# Editing an antibody Fv against the aspartokinase ACT domain

The starting design was an antibody Fv modelled against the ACT domain of Pseudomonas aeruginosa aspartokinase, where it lay across two helices and an adjoining loop. All structures and binding effects described here were computed, not measured.

Target sequence: LTIRGVPDTPGVAFKILGPISAANVEVDMIVQNVAHDNTTDFTFTVHRNDYLNALEILKQTAANIGAREAIGDTN

Starting design: VH: QVQLVQSGAEVKKPGSSVKVSCKASGGTLDNAVVHWVRQAPGQGLEYLGYIIPDFGVTNYNEKFKGRVTITADKSTSTAYMELSSLRSEDTAVYYCARTGGYEGNDEDDYWGQGTMVTVSS VL: DVVMTQSPLSLPVTLGQPASISCRSSQSLLLSNGDNLLYWFQQRPGQSPRRLIYKASNRDSGVPDRFSGSGSGTDFTLKISRVEAEDVGVYYCMQNRSGRWTFGQGTKLEIK

Modelled complex:
């Protein structure tokens, strides 16, 4: 799962990961990539069984924080 | 101690909507997940969905897609569930329940007293 | 969604005798940290559900020690060592792994 174009604001990581944790979704890996436009991409993995629920949460989070998009990859 | 106090019983006609409230007394909705569950007479428990009030994040059972809306007002510590396009099959007791959120093992689990919603012509 | 299947659905028991309720999930409820996100609820006649057991085996505060939970992964059991009259009601298992609850069908415990 990846959320792209995340604004560089205080507490943004909690705003992304808090709802995932509250939904009891395990996160295996977190990779953060800073783009040249001063936004950040967060990539993390979830269990296959949690994918659709976690993606739905992440899409709502992206809208709430002003991120560009939330996308998933089942690979 | 947090108590969940729900709004009173309602009688509705088919095609209308109902909005049930759930107030957290003696606490807040901070760091919490509010769940909604219903139980038709003589039947088991059926999940409707949740809201995470800190973030406004919701999730709905697809069976009710398009008919259920869950909201929360943190300033009054109250969550709401609205069910539209009511049918006789929606006659049930509606419960709210609160669990903890993001701080590890939150073992507290609180249930409201239930709200009877009767849909009849 | 995760399907939860309870057995039996009706459980008549003589006072003072043990009772056992089985619950199976269509997917593993075991987390990497060792927790099983499986919960047992009791609903007495005319009351709201009450949680008895959280994370498969932990009793909630105020729950008598005659109640115990066991199991891991997909197979779970609730046991009552000596059934009392106040234990009459319906028992549900529930999973909370994805934050979206699903319940078993319920087991109605009655005194015969």

HC and LC mark the binder's heavy and light chains, each numbered sequentially rather than by an antibody scheme.

In CDR-H2, HC I52, F55 and V57 gathered around target P19, while HC Y102 of CDR-H3 leaned on target F14 and G18. The light chain made a more polar interface, with hydrogen bonds to target N24, E26 and N53 and a salt bridge to E26. Each mutant was built on the best design so far, called the template, and only a predicted improvement replaced it.

## 1. HC T58N and LC Q27Y/R97E

HC T58 had a backbone hydrogen bond to target Q60, LC Q27 grazed target N49, and LC R97 formed the salt bridge with target E26. The predicted consequence of these edits was worse binding. The complex could not be modelled with confidence. A glutamate facing target E26 would plausibly be repelled, although the charge reversal was not tested alone.

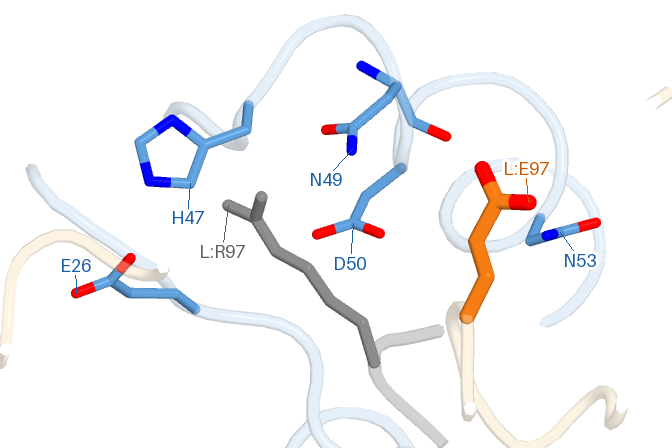
LC R97E near target E26, D50 and N53, with the old side chain gray, the new one orange and target residues blue. In every panel, a dashed line is a polar contact in that particular model; the text goes by what most predictions agree on, which may be fewer bonds.

## 2. LC S98N

LC S98, in CDR-L3, made a backbone hydrogen bond to target N53. Carrying asparagine there, the Fv was expected to bind about as well as the template. The bond persisted, presumably because a backbone interaction can survive the exchange of one small polar side chain for another.

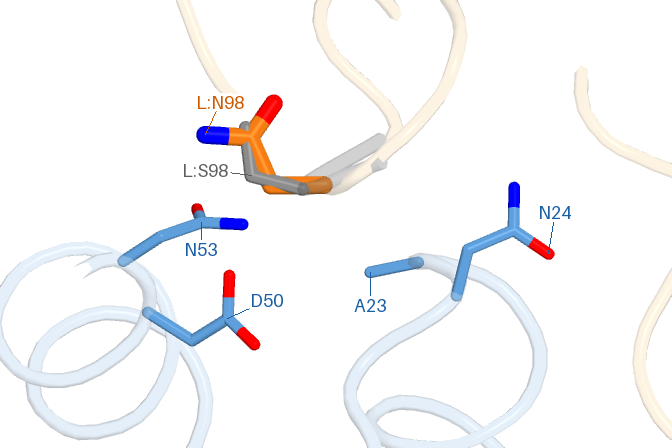
LC S98N with target A23, N24, D50 and N53.

## 3. HC F55Y and LC S98N

HC F55 rested against target F14, K15, G18 and P19 and made a backbone hydrogen bond to target N64, while LC S98 bonded to target N53. Once both edits were introduced, the Fv became a weaker binder in the prediction. No reliable arrangement emerged. Since LC S98N alone was neutral, suspicion fell on the tyrosine hydroxyl, which may have fitted this largely nonpolar patch poorly.

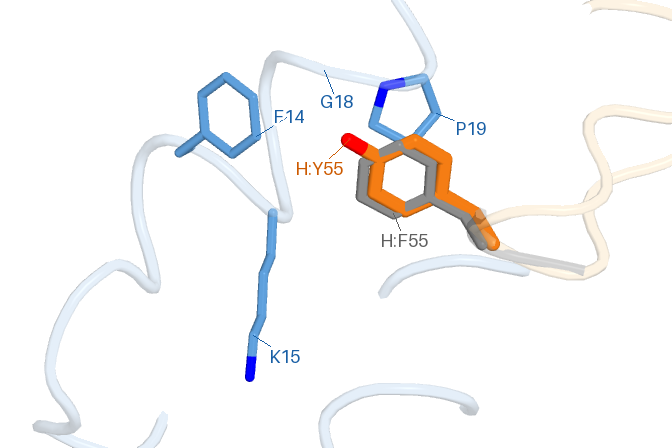
HC F55Y with target F14, K15, G18 and P19.

## 4. HC V33A/V57T and LC S98N

HC V33, in CDR-H1, brushed target A22; HC V57 lay against target P19, I57 and Q60; and LC S98 bonded to target N53. If these edits were made, predicted binding would be little affected.

HC A33 had no lasting contact, HC T57 kept only target P19, and LC N98 kept its bond. Packing around target F14 and P19 thinned elsewhere, but new polar contacts, including a salt bridge from HC K65 to target E56, may have compensated.

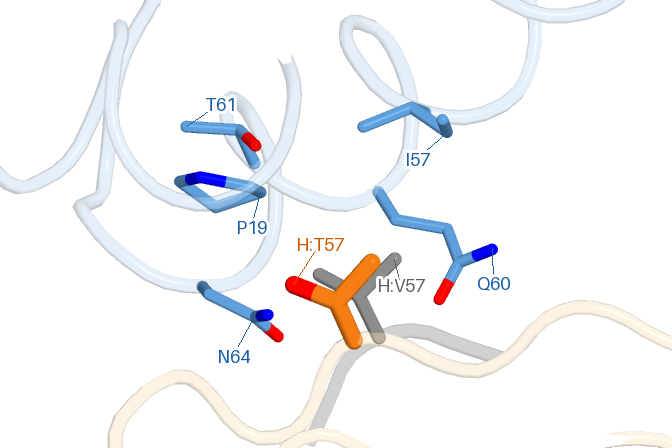
HC V57T with target P19, I57 and Q60.

## 5. HC V57I/N105D

HC V57 touched target P19, I57 and Q60, whereas HC N105, in CDR-H3, had no regular partner. Following the edits, the complex was predicted to be about equally stable. Isoleucine preserved valine's contacts, suggesting room for a slightly larger branched side chain, and HC D105 only skimmed target N24. LC S98 gained contacts while HC N59, LC L37 and LC N96 lost theirs.

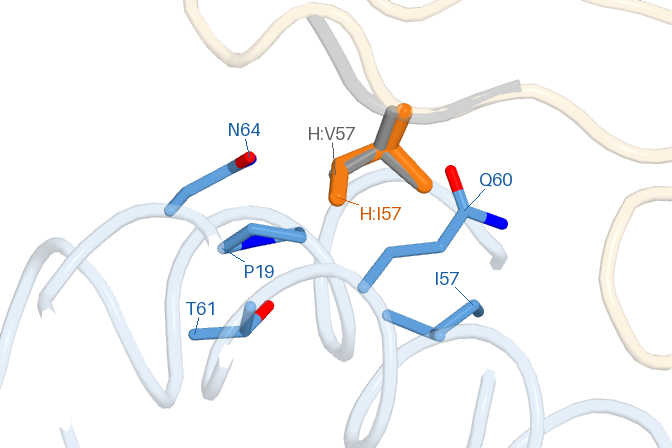
HC V57I with target P19, I57 and Q60.

## 6. HC Y102F

The ring of HC Y102 met target F14 and G18. As for the effect of removing its hydroxyl, predicted binding held. Phenylalanine kept both contacts and added packing and a backbone hydrogen bond with target S21. Elsewhere LC S98 gained contacts, and HC N59 lost its bond to target N53. The hydroxyl appeared dispensable.

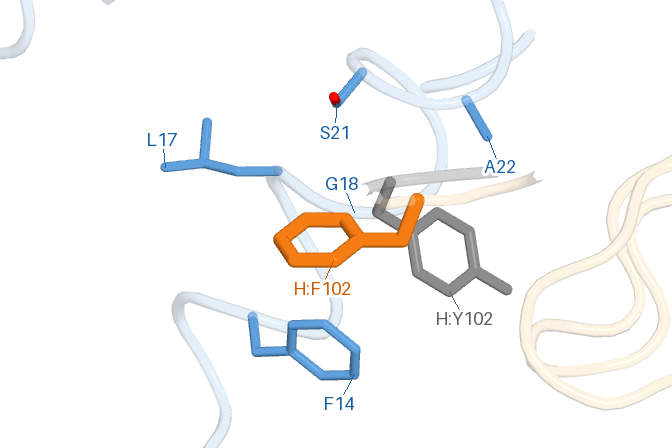
HC Y102F with target F14, G18 and S21.

## 7. HC V57A/T58Q

HC V57 bridged the helices at target P19, I57 and Q60, and HC T58 bonded to that same glutamine. With these edits, the Fv was expected to be a weaker binder than the template. Its position on the target was uncertain. Alanine may have been too short to span the helices, but the edit at HC 58 could also have contributed.

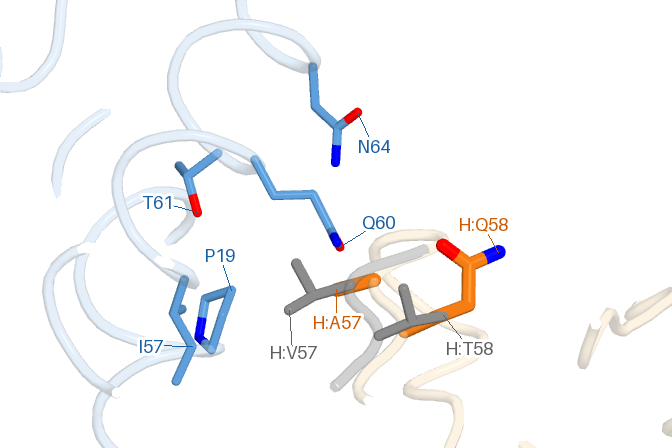
HC V57A/T58Q with target P19, I57 and Q60.

## 8. HC V33I/V57H and LC S98L

HC V33 just reached target A22, HC V57 sat against target P19, I57 and Q60, and LC S98 bonded to target N53. Once they were replaced, predicted binding became weaker. There was no dependable structure to inspect. Histidine's polar ring may have suited the valine site poorly, though the effects could not be separated.

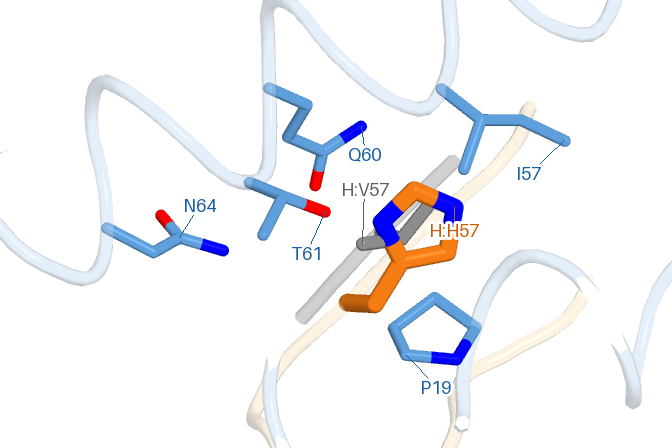
HC V57H with target P19, I57 and Q60.

## 9. HC F55Y/V57G/G101L

HC F55 and V57 both contacted target P19, and HC G101, in CDR-H3, lightly touched target S21 and A22. Were these edits made, computed binding would be compromised. The Fv found no convincing placement. Glycine removed a packing side chain, leucine may have crowded the helix, and the tyrosine was already suspect.

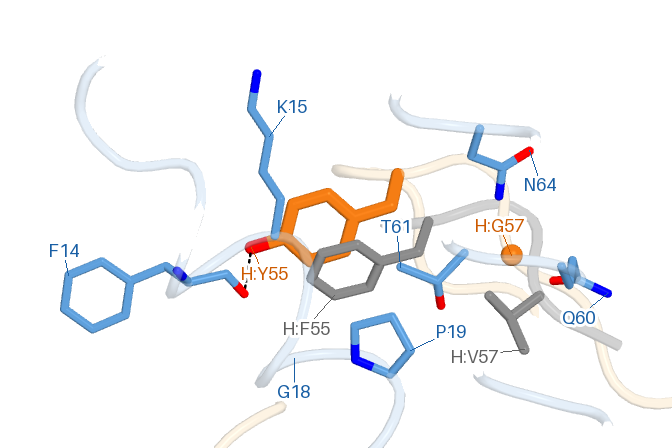
HC F55Y/V57G with target F14, K15, P19 and Q60.

## 10. HC I52L/F55Y and LC S98N

HC I52 contacted target P19 and A22, HC F55 covered target F14, K15, G18 and P19, and LC S98 bonded to target N53. Following these edits, the complex was predicted to be more stable, and this mutant became the template.

HC L52 and LC N98 kept their predecessors' partners, while HC Y55 held target K15, P19 and N64 but lost F14 and G18. New hydrogen bonds joined HC T58 to target Q60 and LC R97 to the backbone of target N24. Only HC I52L distinguished this design from mutant 3, so leucine made the difference in this background. Its contacts did not show why, but its different branching may have let CDR-H2 settle better.

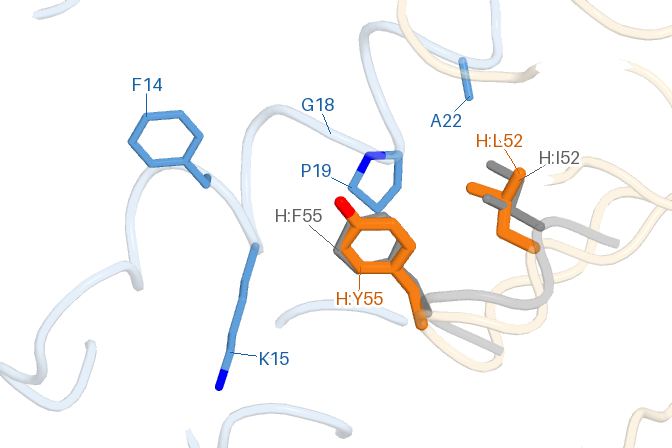
HC I52L/F55Y with target K15, P19 and A22.

## 11. HC Y55F/V57T/N105L

In the new template, HC Y55 lay on target K15 and P19, HC V57 met target P19 and Q60, and HC N105 had no consistent contact. The computed consequence was that binding held. HC F55 regained target F14, HC T57 lost target Q60, and HC L105 stayed unengaged. HC N59 also released target N53, so small gains and losses may have cancelled.

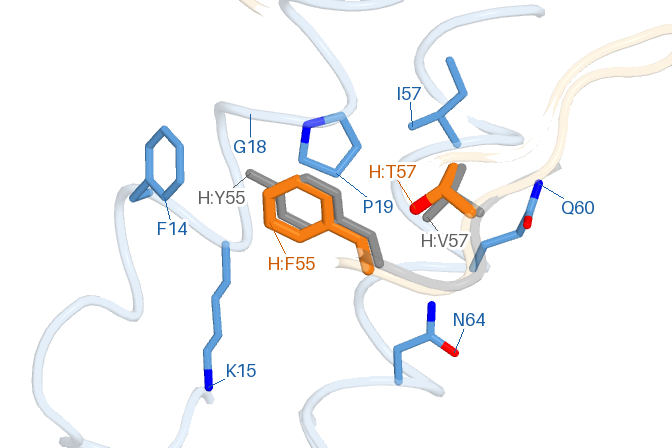
HC Y55F/V57T with target F14, P19 and Q60.

## 12. LC S32K/N98L

LC S32, in CDR-L1, held target E26 through backbone and side-chain hydrogen bonds, and LC N98 had its backbone bond to target N53. Bearing both edits, the Fv was predicted to be a weaker binder than the template.

The backbone bonds survived. LC K32 traded the side-chain bond for packing against target E26 and a salt bridge with target D28, while HC V57 lost target Q60. The cost may have come from losing serine's bond or from placing leucine among polar residues.

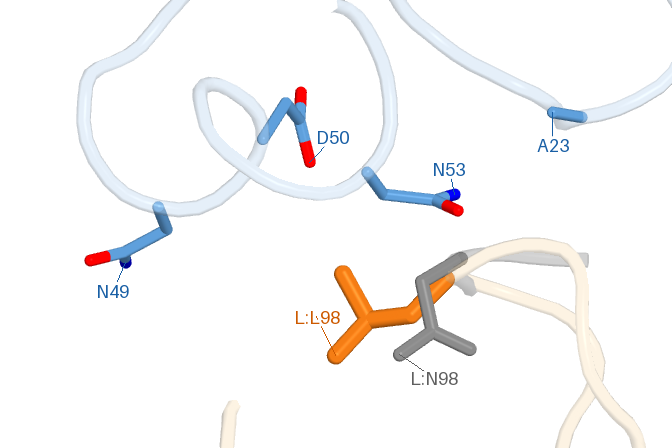
LC N98L with target N49, D50 and N53.

## 13. LC L31N

LC L31, in CDR-L1, leaned on target E26. With asparagine introduced, the Fv was predicted to bind neither more tightly nor more weakly. The contact remained, suggesting that it did not require a hydrophobic residue. HC Y55 and Y102 gained packing around target G18, and HC V57 lost target Q60.

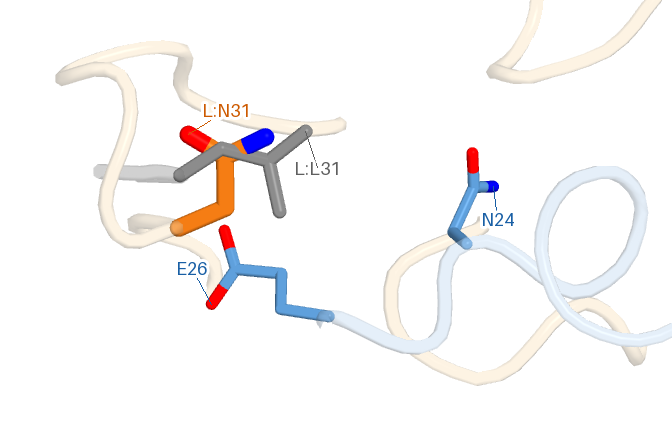
LC L31N with target N24 and E26.

## 14. HC Y55F

HC Y55 contacted target K15 and P19, with a backbone bond to target N64. If phenylalanine were restored, binding would be expected to improve slightly. This mutant became the template, retaining HC L52 and LC N98. The ring kept those contacts and recovered target F14, consistent with a modest preference for an aromatic side chain without a hydroxyl.

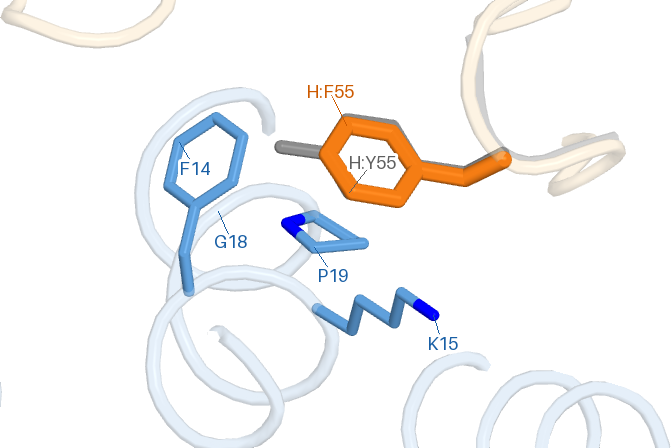
HC Y55F with target F14, K15 and P19.

## 15. HC D109Y

HC D109, at the base of CDR-H3, had no sustained contact with the target. After the edit, the modelled complex was less stable. Tyrosine made no such contact either, so the contacts did not explain the result. The aspartate may have supported the loop's shape.

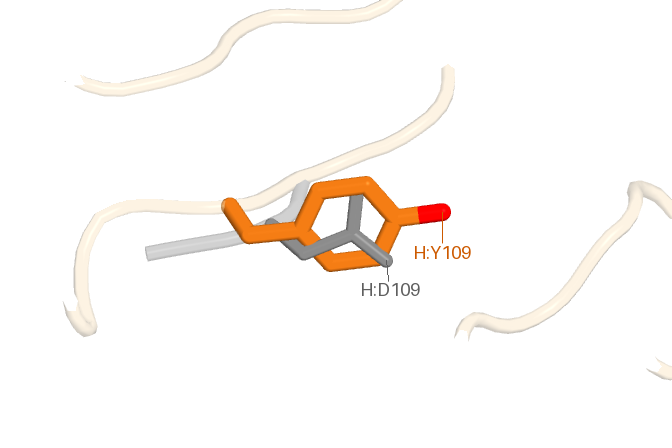
HC D109Y, with no target residue close enough to be drawn.

## 16. LC L31H/N98Y

LC L31 touched target E26, and LC N98 bonded to target N53. The predicted consequence of this pair was slightly better binding, and both edits entered the template.

LC H31 lay against target N24 and E26 and hydrogen-bonded to the N24 backbone. LC Y98 kept its backbone bond and reached target N49, while LC S32 and R97 closed against target E26. Both rings plausibly extended the interface, but this mutant could not apportion the gain.

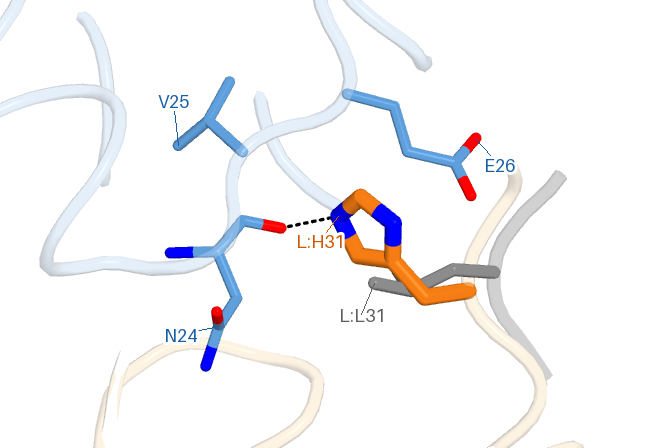
LC L31H with target N24, V25 and E26.

## 17. HC T58S and LC H31S/S32H

HC T58 bonded to target Q60 through backbone and side chain, LC H31 engaged target N24 and E26, and LC S32 held target E26. Once edited, the Fv became a weaker predicted binder.

HC S58 kept only the backbone bond, LC S31 scarcely reached target E26, and LC H32 lost its bond to E26 while gaining one to target H47. LC R97 also lost its bond to target N24. New backbone bonds from HC G56 and LC N33 apparently did not repay these losses.

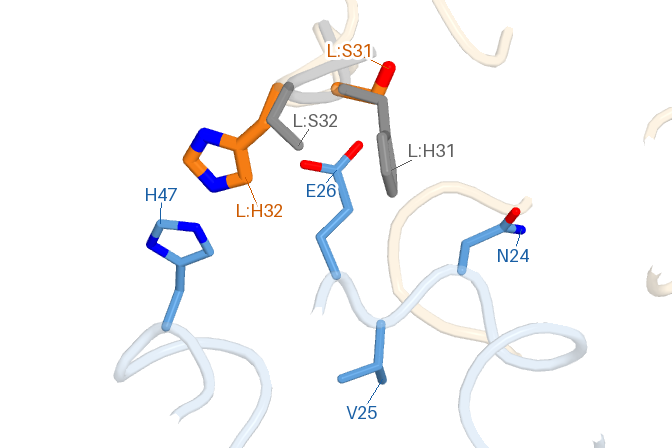
LC H31S/S32H with target N24, E26 and H47.

## 18. LC H31L

LC H31 contacted target N24 and E26 and bonded to the N24 backbone. Carrying leucine again, the Fv was predicted to be much the same binder as the template, which kept its histidine. Leucine touched only target E26, and nearby packing loosened. This hinted that LC Y98 mattered more in mutant 16, although that gain was too slight to assign firmly.

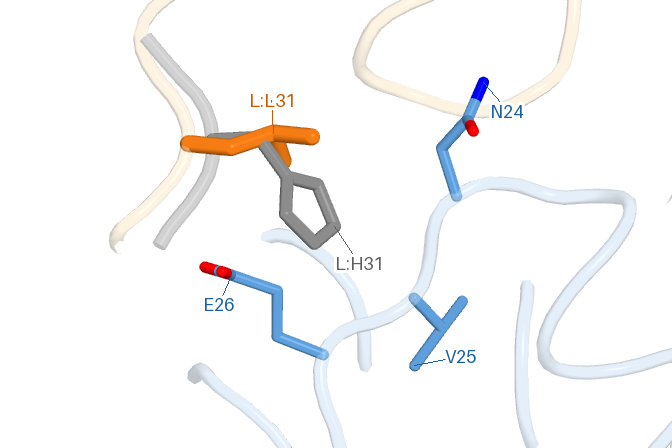
LC H31L with target N24, V25 and E26.

## The final design and what the target favors

The best design was mutant 16, which differed from the start by HC I52L and LC L31H/S98Y. It was predicted to bind far better than the starting design, with moderate confidence in the modelled interface.

Final design: VH: QVQLVQSGAEVKKPGSSVKVSCKASGGTLDNAVVHWVRQAPGQGLEYLGYILPDFGVTNYNEKFKGRVTITADKSTSTAYMELSSLRSEDTAVYYCARTGGYEGNDEDDYWGQGTMVTVSS VL: DVVMTQSPLSLPVTLGQPASISCRSSQSLLHSNGDNLLYWFQQRPGQSPRRLIYKASNRDSGVPDRFSGSGSGTDFTLKISRVEAEDVGVYYCMQNRYGRWTFGQGTKLEIK

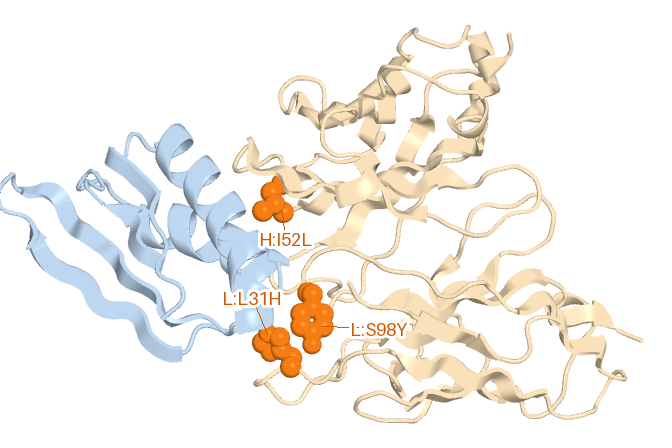
The whole final complex, with the target pale blue, the binder pale orange and side chains that differ from the start as orange spheres.

The predictions favored a nonpolar cluster over target F14, P19 and A22: leucine at HC 52, phenylalanine slightly ahead of tyrosine at HC 55, and either ring at HC 102. HC 57 accepted the β-branched valine, isoleucine and threonine, and threonine at HC 58 supplied hydrogen bonding to target Q60.

Around target N24 and E26, they favored keeping serine at LC 32 and arginine at LC 97, while LC 31 accepted histidine, leucine or asparagine. LC 98 suited serine, asparagine or tyrosine, all capable of side-chain hydrogen bonding, with tyrosine also reaching target N49.

The clearest predicted liability was HC D109Y, despite its lack of steady target contact. Alanine, glycine or histidine at HC 57, replacements at HC 58 or LC 32, glutamate at LC 97 and leucine at LC 98 also appeared best avoided, though each was tested only alongside other edits.